User: The target is Halobacterial output domain-containing protein.

Target sequence: MRHHQRRRTDADTCDPTDPYTGNSLGHEQLLEALVTGLLGGDTLEHLCTDADLPVLVDDTGEPVTVTARTYPDASVLTLDHGIWLELSDGSVFGLTVTVSRRPTVEVQLRG

Starting binder: MTVIAEILRKALERLLRRRGFTFDTRLREQGNVAILEIDIRRDGRSFHIALILVDARSPNFAEDVERGQRIVAGVRHYPFDSADFARAFR

Predicted structure:
Amino acid sequence: MRHHQRRRTDADTCDPTDPYTGNSLGHEQLLEALVTGLLGGDTLEHLCTDADLPVLVDDTGEPVTVTARTYPDASVLTLDHGIWLELSDGSVFGLTVTVSRRPTVEVQLRG
Amino acid sequence: MTVIAEILRKALERLLRRRGFTFDTRLREQGNVAILEIDIRRDGRSFHIALILVDARSPNFAEDVERGQRIVAGVRHYPFDSADFARAFR
């Protein structure tokens, strides 16, 4: 049942630390912040060792570093939410956030 | 690209576990696209997220992102509304 006038902007008061909100943008923004903070607050080398993975190295044997920015901060022209990842070995990745199931509060149907 | 996706998967799992969430993650690769799916549950609430990793230097970057989005998007059919059906036959 769809709520008659619920709009995504009505959830502007969402708690960004709560993965369940009444706003799909809140979930996407939370994930952008978590991934950005995760990659910005620790080295890629440290994340590898914590994950029991081999340290990623470049052609010279140096550990690869990563810079993570949201798509707007990286000036990526898109309507999607995501993180632009630039690695010191020259690799560049887009990590796009997609929410495939949303809380039902946005889908309104009124009497 | 696989290594980055696995690093992200493990890092997110540790973060979610530390924050007290129940979760399942699945990582799969299809062509140039790596897809990390995450089902997160806490306090009776749940949602599903997909993180779609694509090499940004690919000449098909936007198409690969869109393809990954379609892989995780189910066909959105709202279920047949039985109340509307019953009302139509009153």

Expert: None of these binders has been made or assayed; all structures and binding effects are predictions.

User: What would you expect from R45V, V54N and D55W in the binder's third strand? Arg45 has no steady contact, Val54 pairs backbones with target Gly94, and Asp55 rests against target Phe93.

Expert: Expect weaker binding, so the start remains the running best. Asn54 keeps the backbone bond, and Trp55 touches target Ser91 and Phe93. These contacts don't explain the loss.

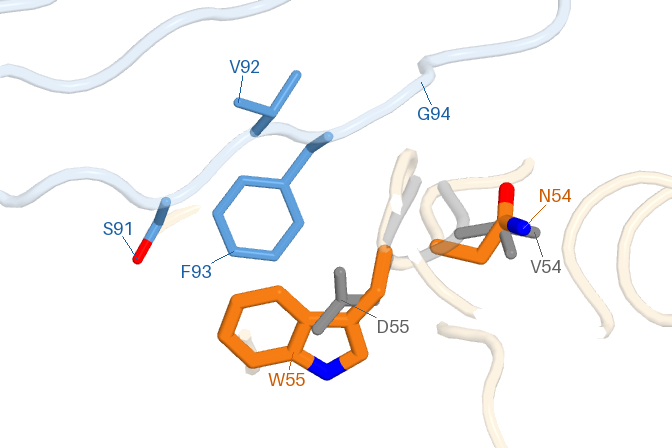
V54N and D55W near target Ser91, Phe93 and Gly94, with old side chains gray, new ones orange and target residues blue. Throughout, dashed lines are the polar contacts of just the one model drawn; the text follows the consensus of the predictions, so the two can differ.

User: Do E6L and F47Y affect binding at all? Glu6, in the first helix, grazes target Leu53; Phe47, in the third strand, has no steady partner.

Expert: Not really, they're predicted to be neutral and aren't kept. Neither new side chain engages the target further, which may be why.

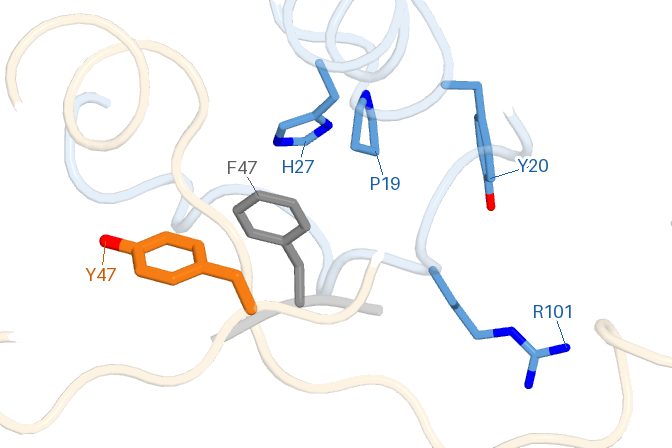
F47Y near target Tyr20, His27 and Arg101.

User: Any benefit from I40Y and L53Q? Ile40, in the second strand, makes no lasting contact; Leu53, in the third, lies against target Phe93 and Leu95.

Expert: No predicted benefit, no harm. Tyr40 hydrogen-bonds to target His27 and Gln53 keeps both neighbours, but binder Leu8 and Leu51 lose target Leu95. Gains and losses may cancel.

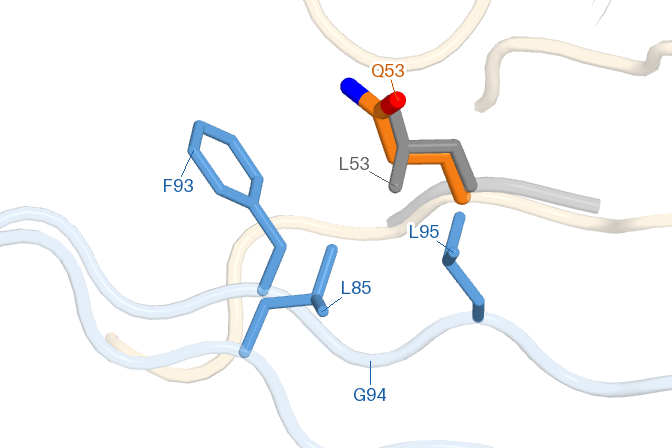
L53Q near target Phe93 and Leu95.

User: What should I expect from L15M and F21L? Leu15, in the first helix, touches target Leu34, while loop residue Phe21 has no regular partner.

Expert: Expect roughly unchanged binding. Neither new residue holds a target contact, suggesting that Leu15's contact is dispensable here.

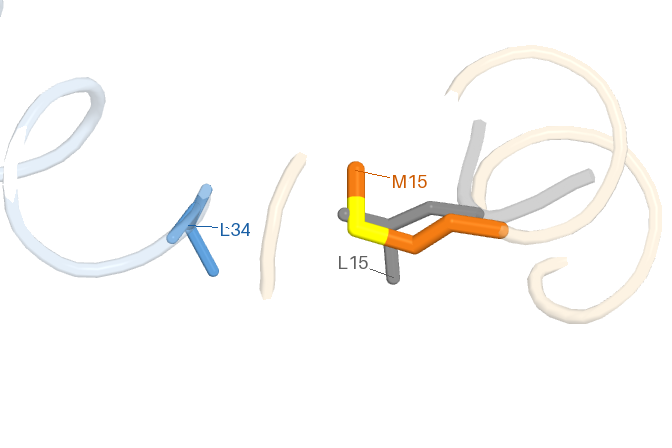
L15M near target Leu34.

User: Do M1K, L8K and I40L do anything? Terminal Met1 touches target Phe93, Leu8 in the first helix meets target Leu39 and Leu95, and Ile40 has no steady contact.

Expert: Yes, they greatly weaken predicted binding. Lys1 stays on target Phe93, and Lys8 lies against target Leu85 and Leu95. Putting charges among hydrophobic residues is probably costly, though no single change can be blamed.

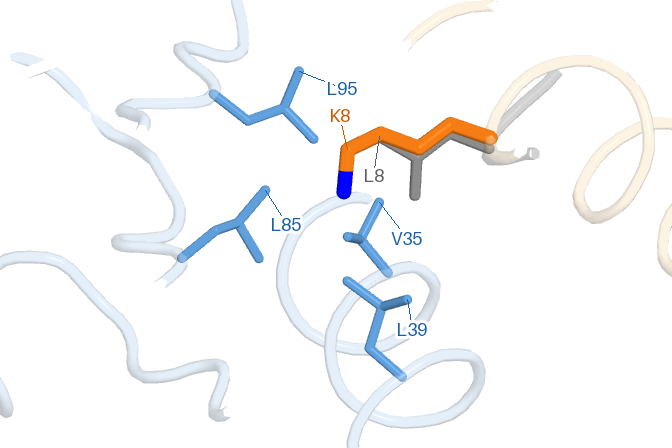
L8K near target Leu39, Leu85 and Leu95.

User: Any gain from R45K and I49E in the third strand? Of the old pair, only Ile49 steadily touches the target, at Leu31.

Expert: Neither gain nor loss is predicted. Glu49 touches target Leu31 and Val97 and hydrogen-bonds to His27, perhaps offsetting the lost backbone bond between binder His48 and target Ser100.

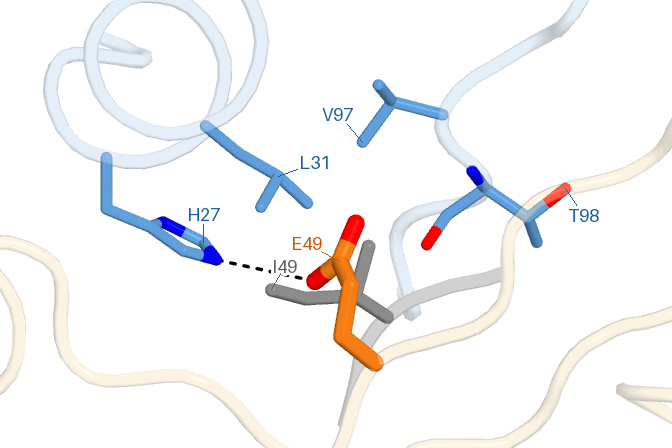
I49E near target His27, Leu31 and Val97.

User: What would H48R and V54T do? These strand residues pair backbones with target Ser100 and Gly94, respectively.

Expert: Expect similar binding. Both pairings survive, as suits bonds made by the main chain. Arg48 also leans on target Ser100 and Thr54 adds a hydrogen bond to target Gly94, without evident reward.

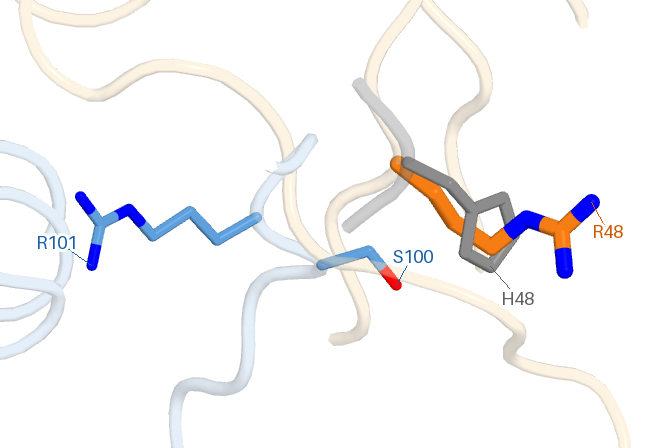
H48R near target Ser100 and Arg101.

User: Do the loop changes F21Y and R76W matter? Phe21 has no steady partner, and Arg76 only brushes target Ser100 and Arg102.

Expert: Not really, the modelled effect is neutral. Trp76 settles against target Ser100, but a small polar residue probably offers its ring little.

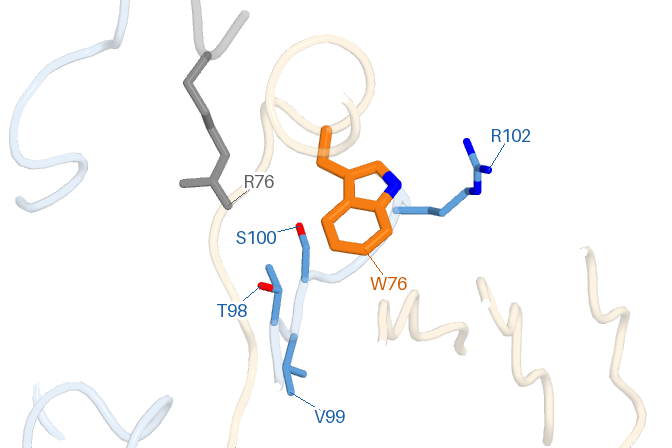
R76W near target Ser100 and Arg102, with the old binder overlaid on the new pose.

User: Any benefit from A11E, V54T and F61Y? Ala11, in the first helix, touches target Leu38; Val54 pairs with target Gly94; Phe61, in the second helix, covers target Trp84 and Gly94.

Expert: No benefit or harm is computed. Glu11 keeps its contact but nears the like charge of target Asp50, and Tyr61 loses target Gly94. A new salt bridge from binder Asp39 to target Arg102 may compensate.

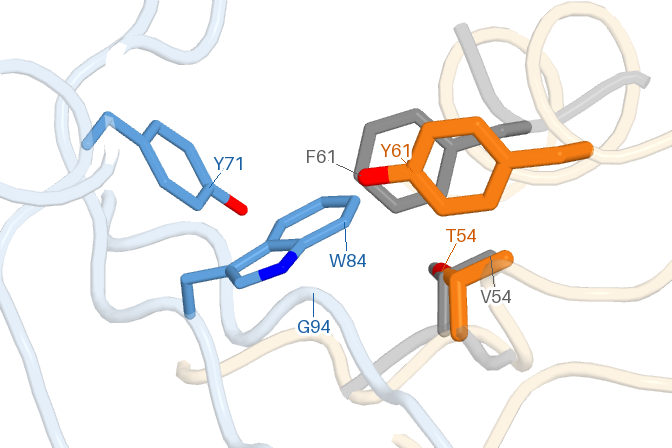
F61Y and V54T near target Tyr71, Trp84 and Gly94.

User: What would you expect from M1I, I7D and D55E? Met1 and Asp55 touch target Phe93, while Ile7, in the first helix, nestles among target Leu44, Cys48 and Leu53.

Expert: Expect much weaker binding. The variant cannot be placed reliably, so its contacts are unknown. Aspartate facing that hydrophobic patch is a plausible cause, but the other changes may contribute.

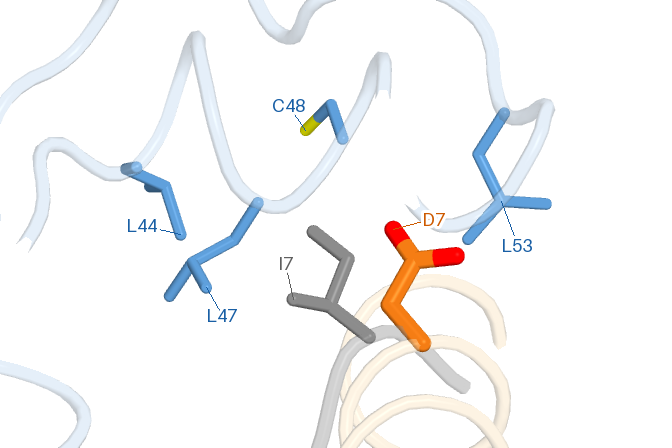
I7D near target Leu44, Cys48 and Leu53, with the variant overlaid on the earlier pose.

User: Do I49A and H77D affect binding? Ile49 touches target Leu31, and His77, in a loop, has no lasting contact.

Expert: Yes, they strengthen predicted binding, and this variant becomes the running best. Ala49 now touches target Val99, and Asp77 meets target Ser100. The binder may sit better at that end of the target strand, though the credit can't be divided.

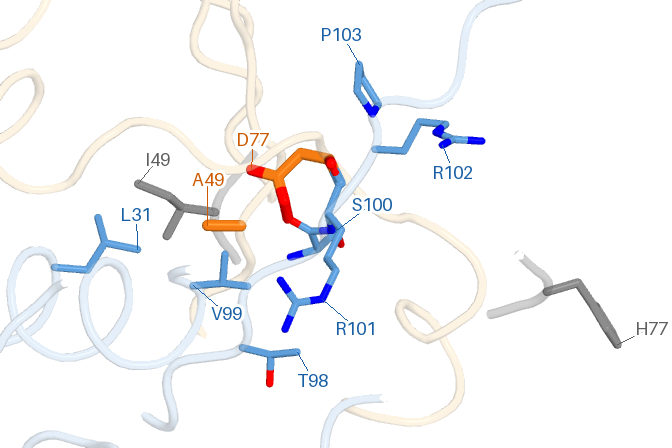
H77D and I49A near target Leu31, Val99 and Ser100, with the old binder overlaid on the new pose.

User: On that design, any benefit from I7Y, A50L and I52F? Ile7 now touches target Leu44, Leu47 and Cys48; strand residues Ala50 and Ile52 pair backbones with target Thr98 and Thr96.

Expert: None, they're a large predicted liability. The strand bonds hold, but the binder shifts, and Tyr7 trades target Leu44 and Leu47 for Leu53, Leu56 and a hydrogen bond to Pro54's backbone. The added bulk of the three changes may fit poorly.

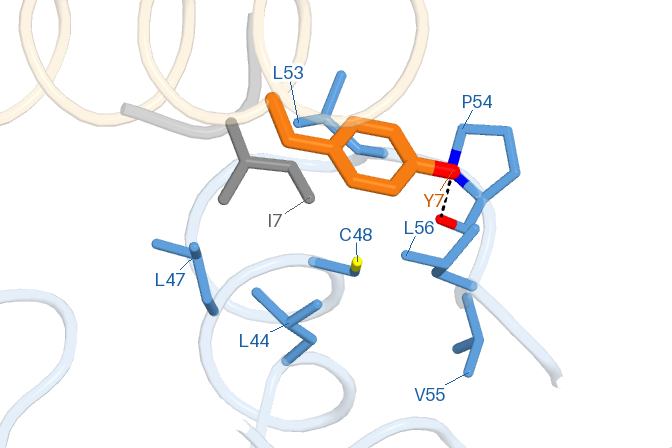
I7Y near target Cys48, Leu53, Pro54 and Leu56.

User: What should I expect from I52G with the loop changes R57K and P79A? Ile52 pairs with target Thr96, Arg57 skims target Gly90 through Val92, and Pro79 has no steady partner.

Expert: Expect little difference in binding. Gly52 keeps the pairing, suggesting that the backbone does the work there. Lys57 hydrogen-bonds to the backbone of target Gly90.

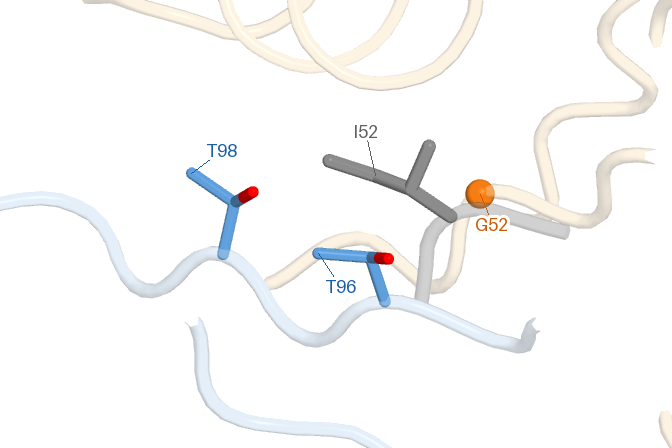
I52G near target Thr96 and Thr98.

User: Do V75R and D77H do anything? Both loop residues touch target Ser100, and Val75's backbone also hydrogen-bonds to it.

Expert: Not really, predicted binding holds level. Arg75 only grazes target Ser100 and Arg101, while His77 keeps its position's contact. This hints that Asp77 isn't essential, though it stays in the running best.

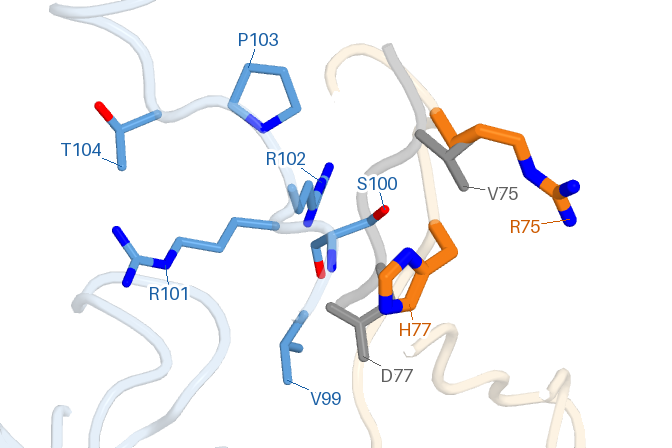
D77H and V75R near target Ser100, Arg101 and Arg102.

User: Any gain from I4L, V75K and R76H? Ile4, in the first helix, touches target Leu44 and Leu87; Val75 meets target Ser100; Arg76 lies against target Arg102.

Expert: No predicted gain, and no cost. Leu4 moves to target Phe93, Lys75 keeps the backbone bond, and His76 hydrogen-bonds to target Arg101's backbone. These look like even trades.

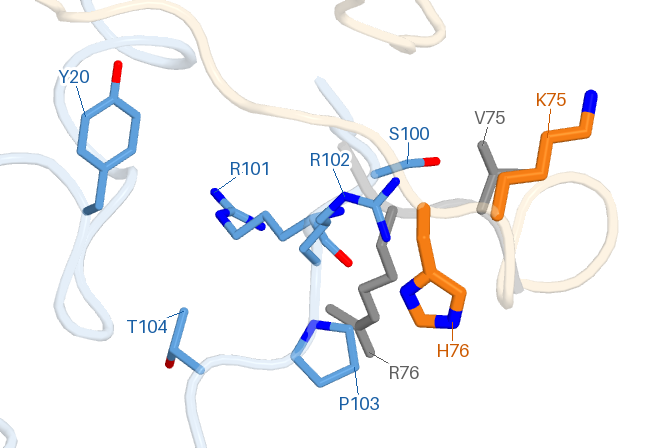
R76H and V75K near target Ser100, Arg101 and Arg102.

User: What would you expect from V3T, A49F and V54A? Val3, in the first helix, has no steady contact, Ala49 touches target Val99, and Val54 pairs with target Gly94.

Expert: Expect stronger binding; this becomes the running best. Phe49 spans target Leu31 and Val99, Thr3 brushes target Leu56, and Ala54 keeps the pairing. The ring may fill a hydrophobic space, although no variant isolates its effect.

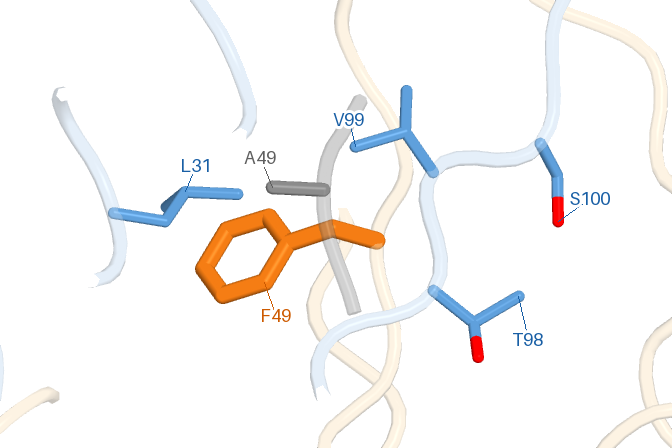
A49F near target Leu31 and Val99.

User: From there, do A11K and F21Y affect binding? Ala11 lightly touches target Leu38 and Leu47, and Phe21 still lacks a partner.

Expert: Not really, they're computed as neutral. The binder shifts, with Lys11 against both leucines and Tyr21 on target Thr17. Binder Arg19 gains a salt bridge to target Asp15, but binder Ile7 loses target Leu44, among other trades that may balance out.

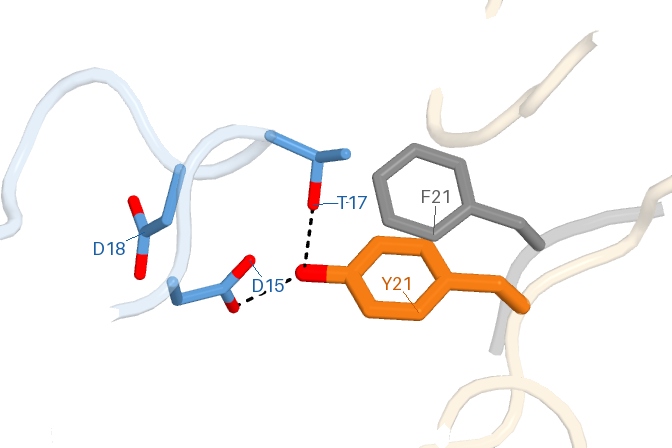
F21Y near target Asp15, Thr17 and Asp18, with the old binder overlaid on the new pose.

User: Any benefit from L8A, L12V and R76M? In the first helix, Leu8 touches target Leu39 and Leu95, and Leu12 target Leu38. Arg76 lies against the like-charged target Arg102.

Expert: None, they're a predicted liability. Ala8 loses both contacts and Val12 scarcely reaches its partner. Met76 keeps its contact without the repulsion, but the lost hydrophobic packing probably outweighs that.

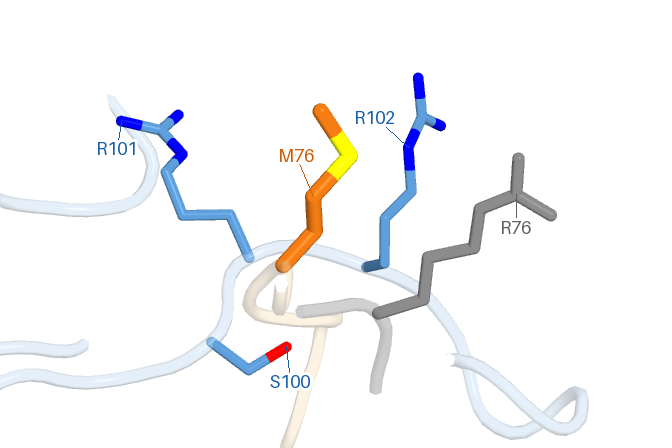
R76M near target Arg102, with the old binder overlaid on the new pose.

User: What would Q69K and A73Y do? Gln69, in the second helix, hydrogen-bonds to target Asp80; Ala73, in the following loop, has no steady contact.

Expert: Expect weaker binding. Lys69 forms a salt bridge with target Asp80 and Tyr73 hydrogen-bonds to target Ser100's backbone, yet the binder shifts. Binder Glu66 nears that same aspartate and binder Val72 loses target Thr98, which may cost more than the new bonds return.

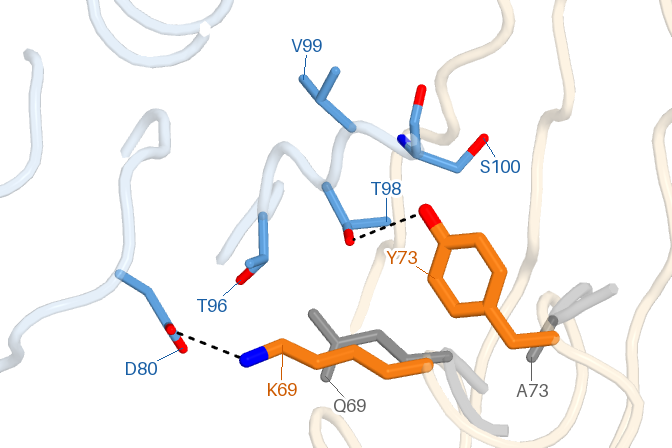
Q69K and A73Y near target Asp80, Thr98 and Ser100.

User: Which design is best overall, and what does this target want?

Expert: The best carries V3T, I49F, V54A and H77D relative to the start. Its predicted binding is far better, and its interface is modelled with confidence.

Final binder: MTTIAEILRKALERLLRRRGFTFDTRLREQGNVAILEIDIRRDGRSFHFALILADARSPNFAEDVERGQRIVAGVRDYPFDSADFARAFR

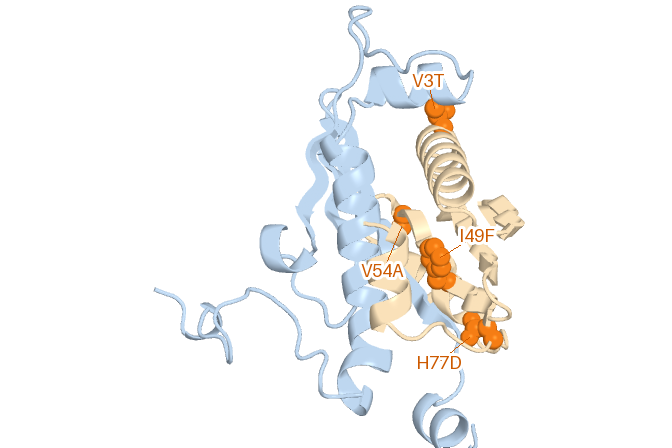
The whole final complex, with the target pale blue, the binder pale orange and side chains that differ from the start as orange spheres.

The predictions favor a binder strand running along the target's, with binder Ala50, Ile52, Ala54 and Ala56 pairing backbones with target Thr98, Thr96, Gly94 and Val92. Small side chains appear sufficient there. Between them, hydrophobic residues suit the surface: binder Phe49 on target Leu31 and Val99, and binder Leu51 and Leu53 around target Leu95, although variants with Glu49 or Gln53 are tolerated.

In the first helix, they favor sizeable aliphatic side chains: binder Ile7 against target Leu44, Leu47 and Cys48, binder Leu8 against target Leu39 and Leu95, and binder Leu12 against target Leu38. The best model also places binder Phe61 on target Trp84, bonds binder Gln69 to target Asp80, and covers target Leu30, Leu31 and Leu34 with binder Phe85 and Phe89.

Since the changes come in groups, the warnings are inferences: avoid charge at binder positions 7 and 8, extra bulk across 7, 50 and 52, and trimming 8 and 12 together. Added polar contacts around the edge bring little predicted benefit, especially when existing packing is lost.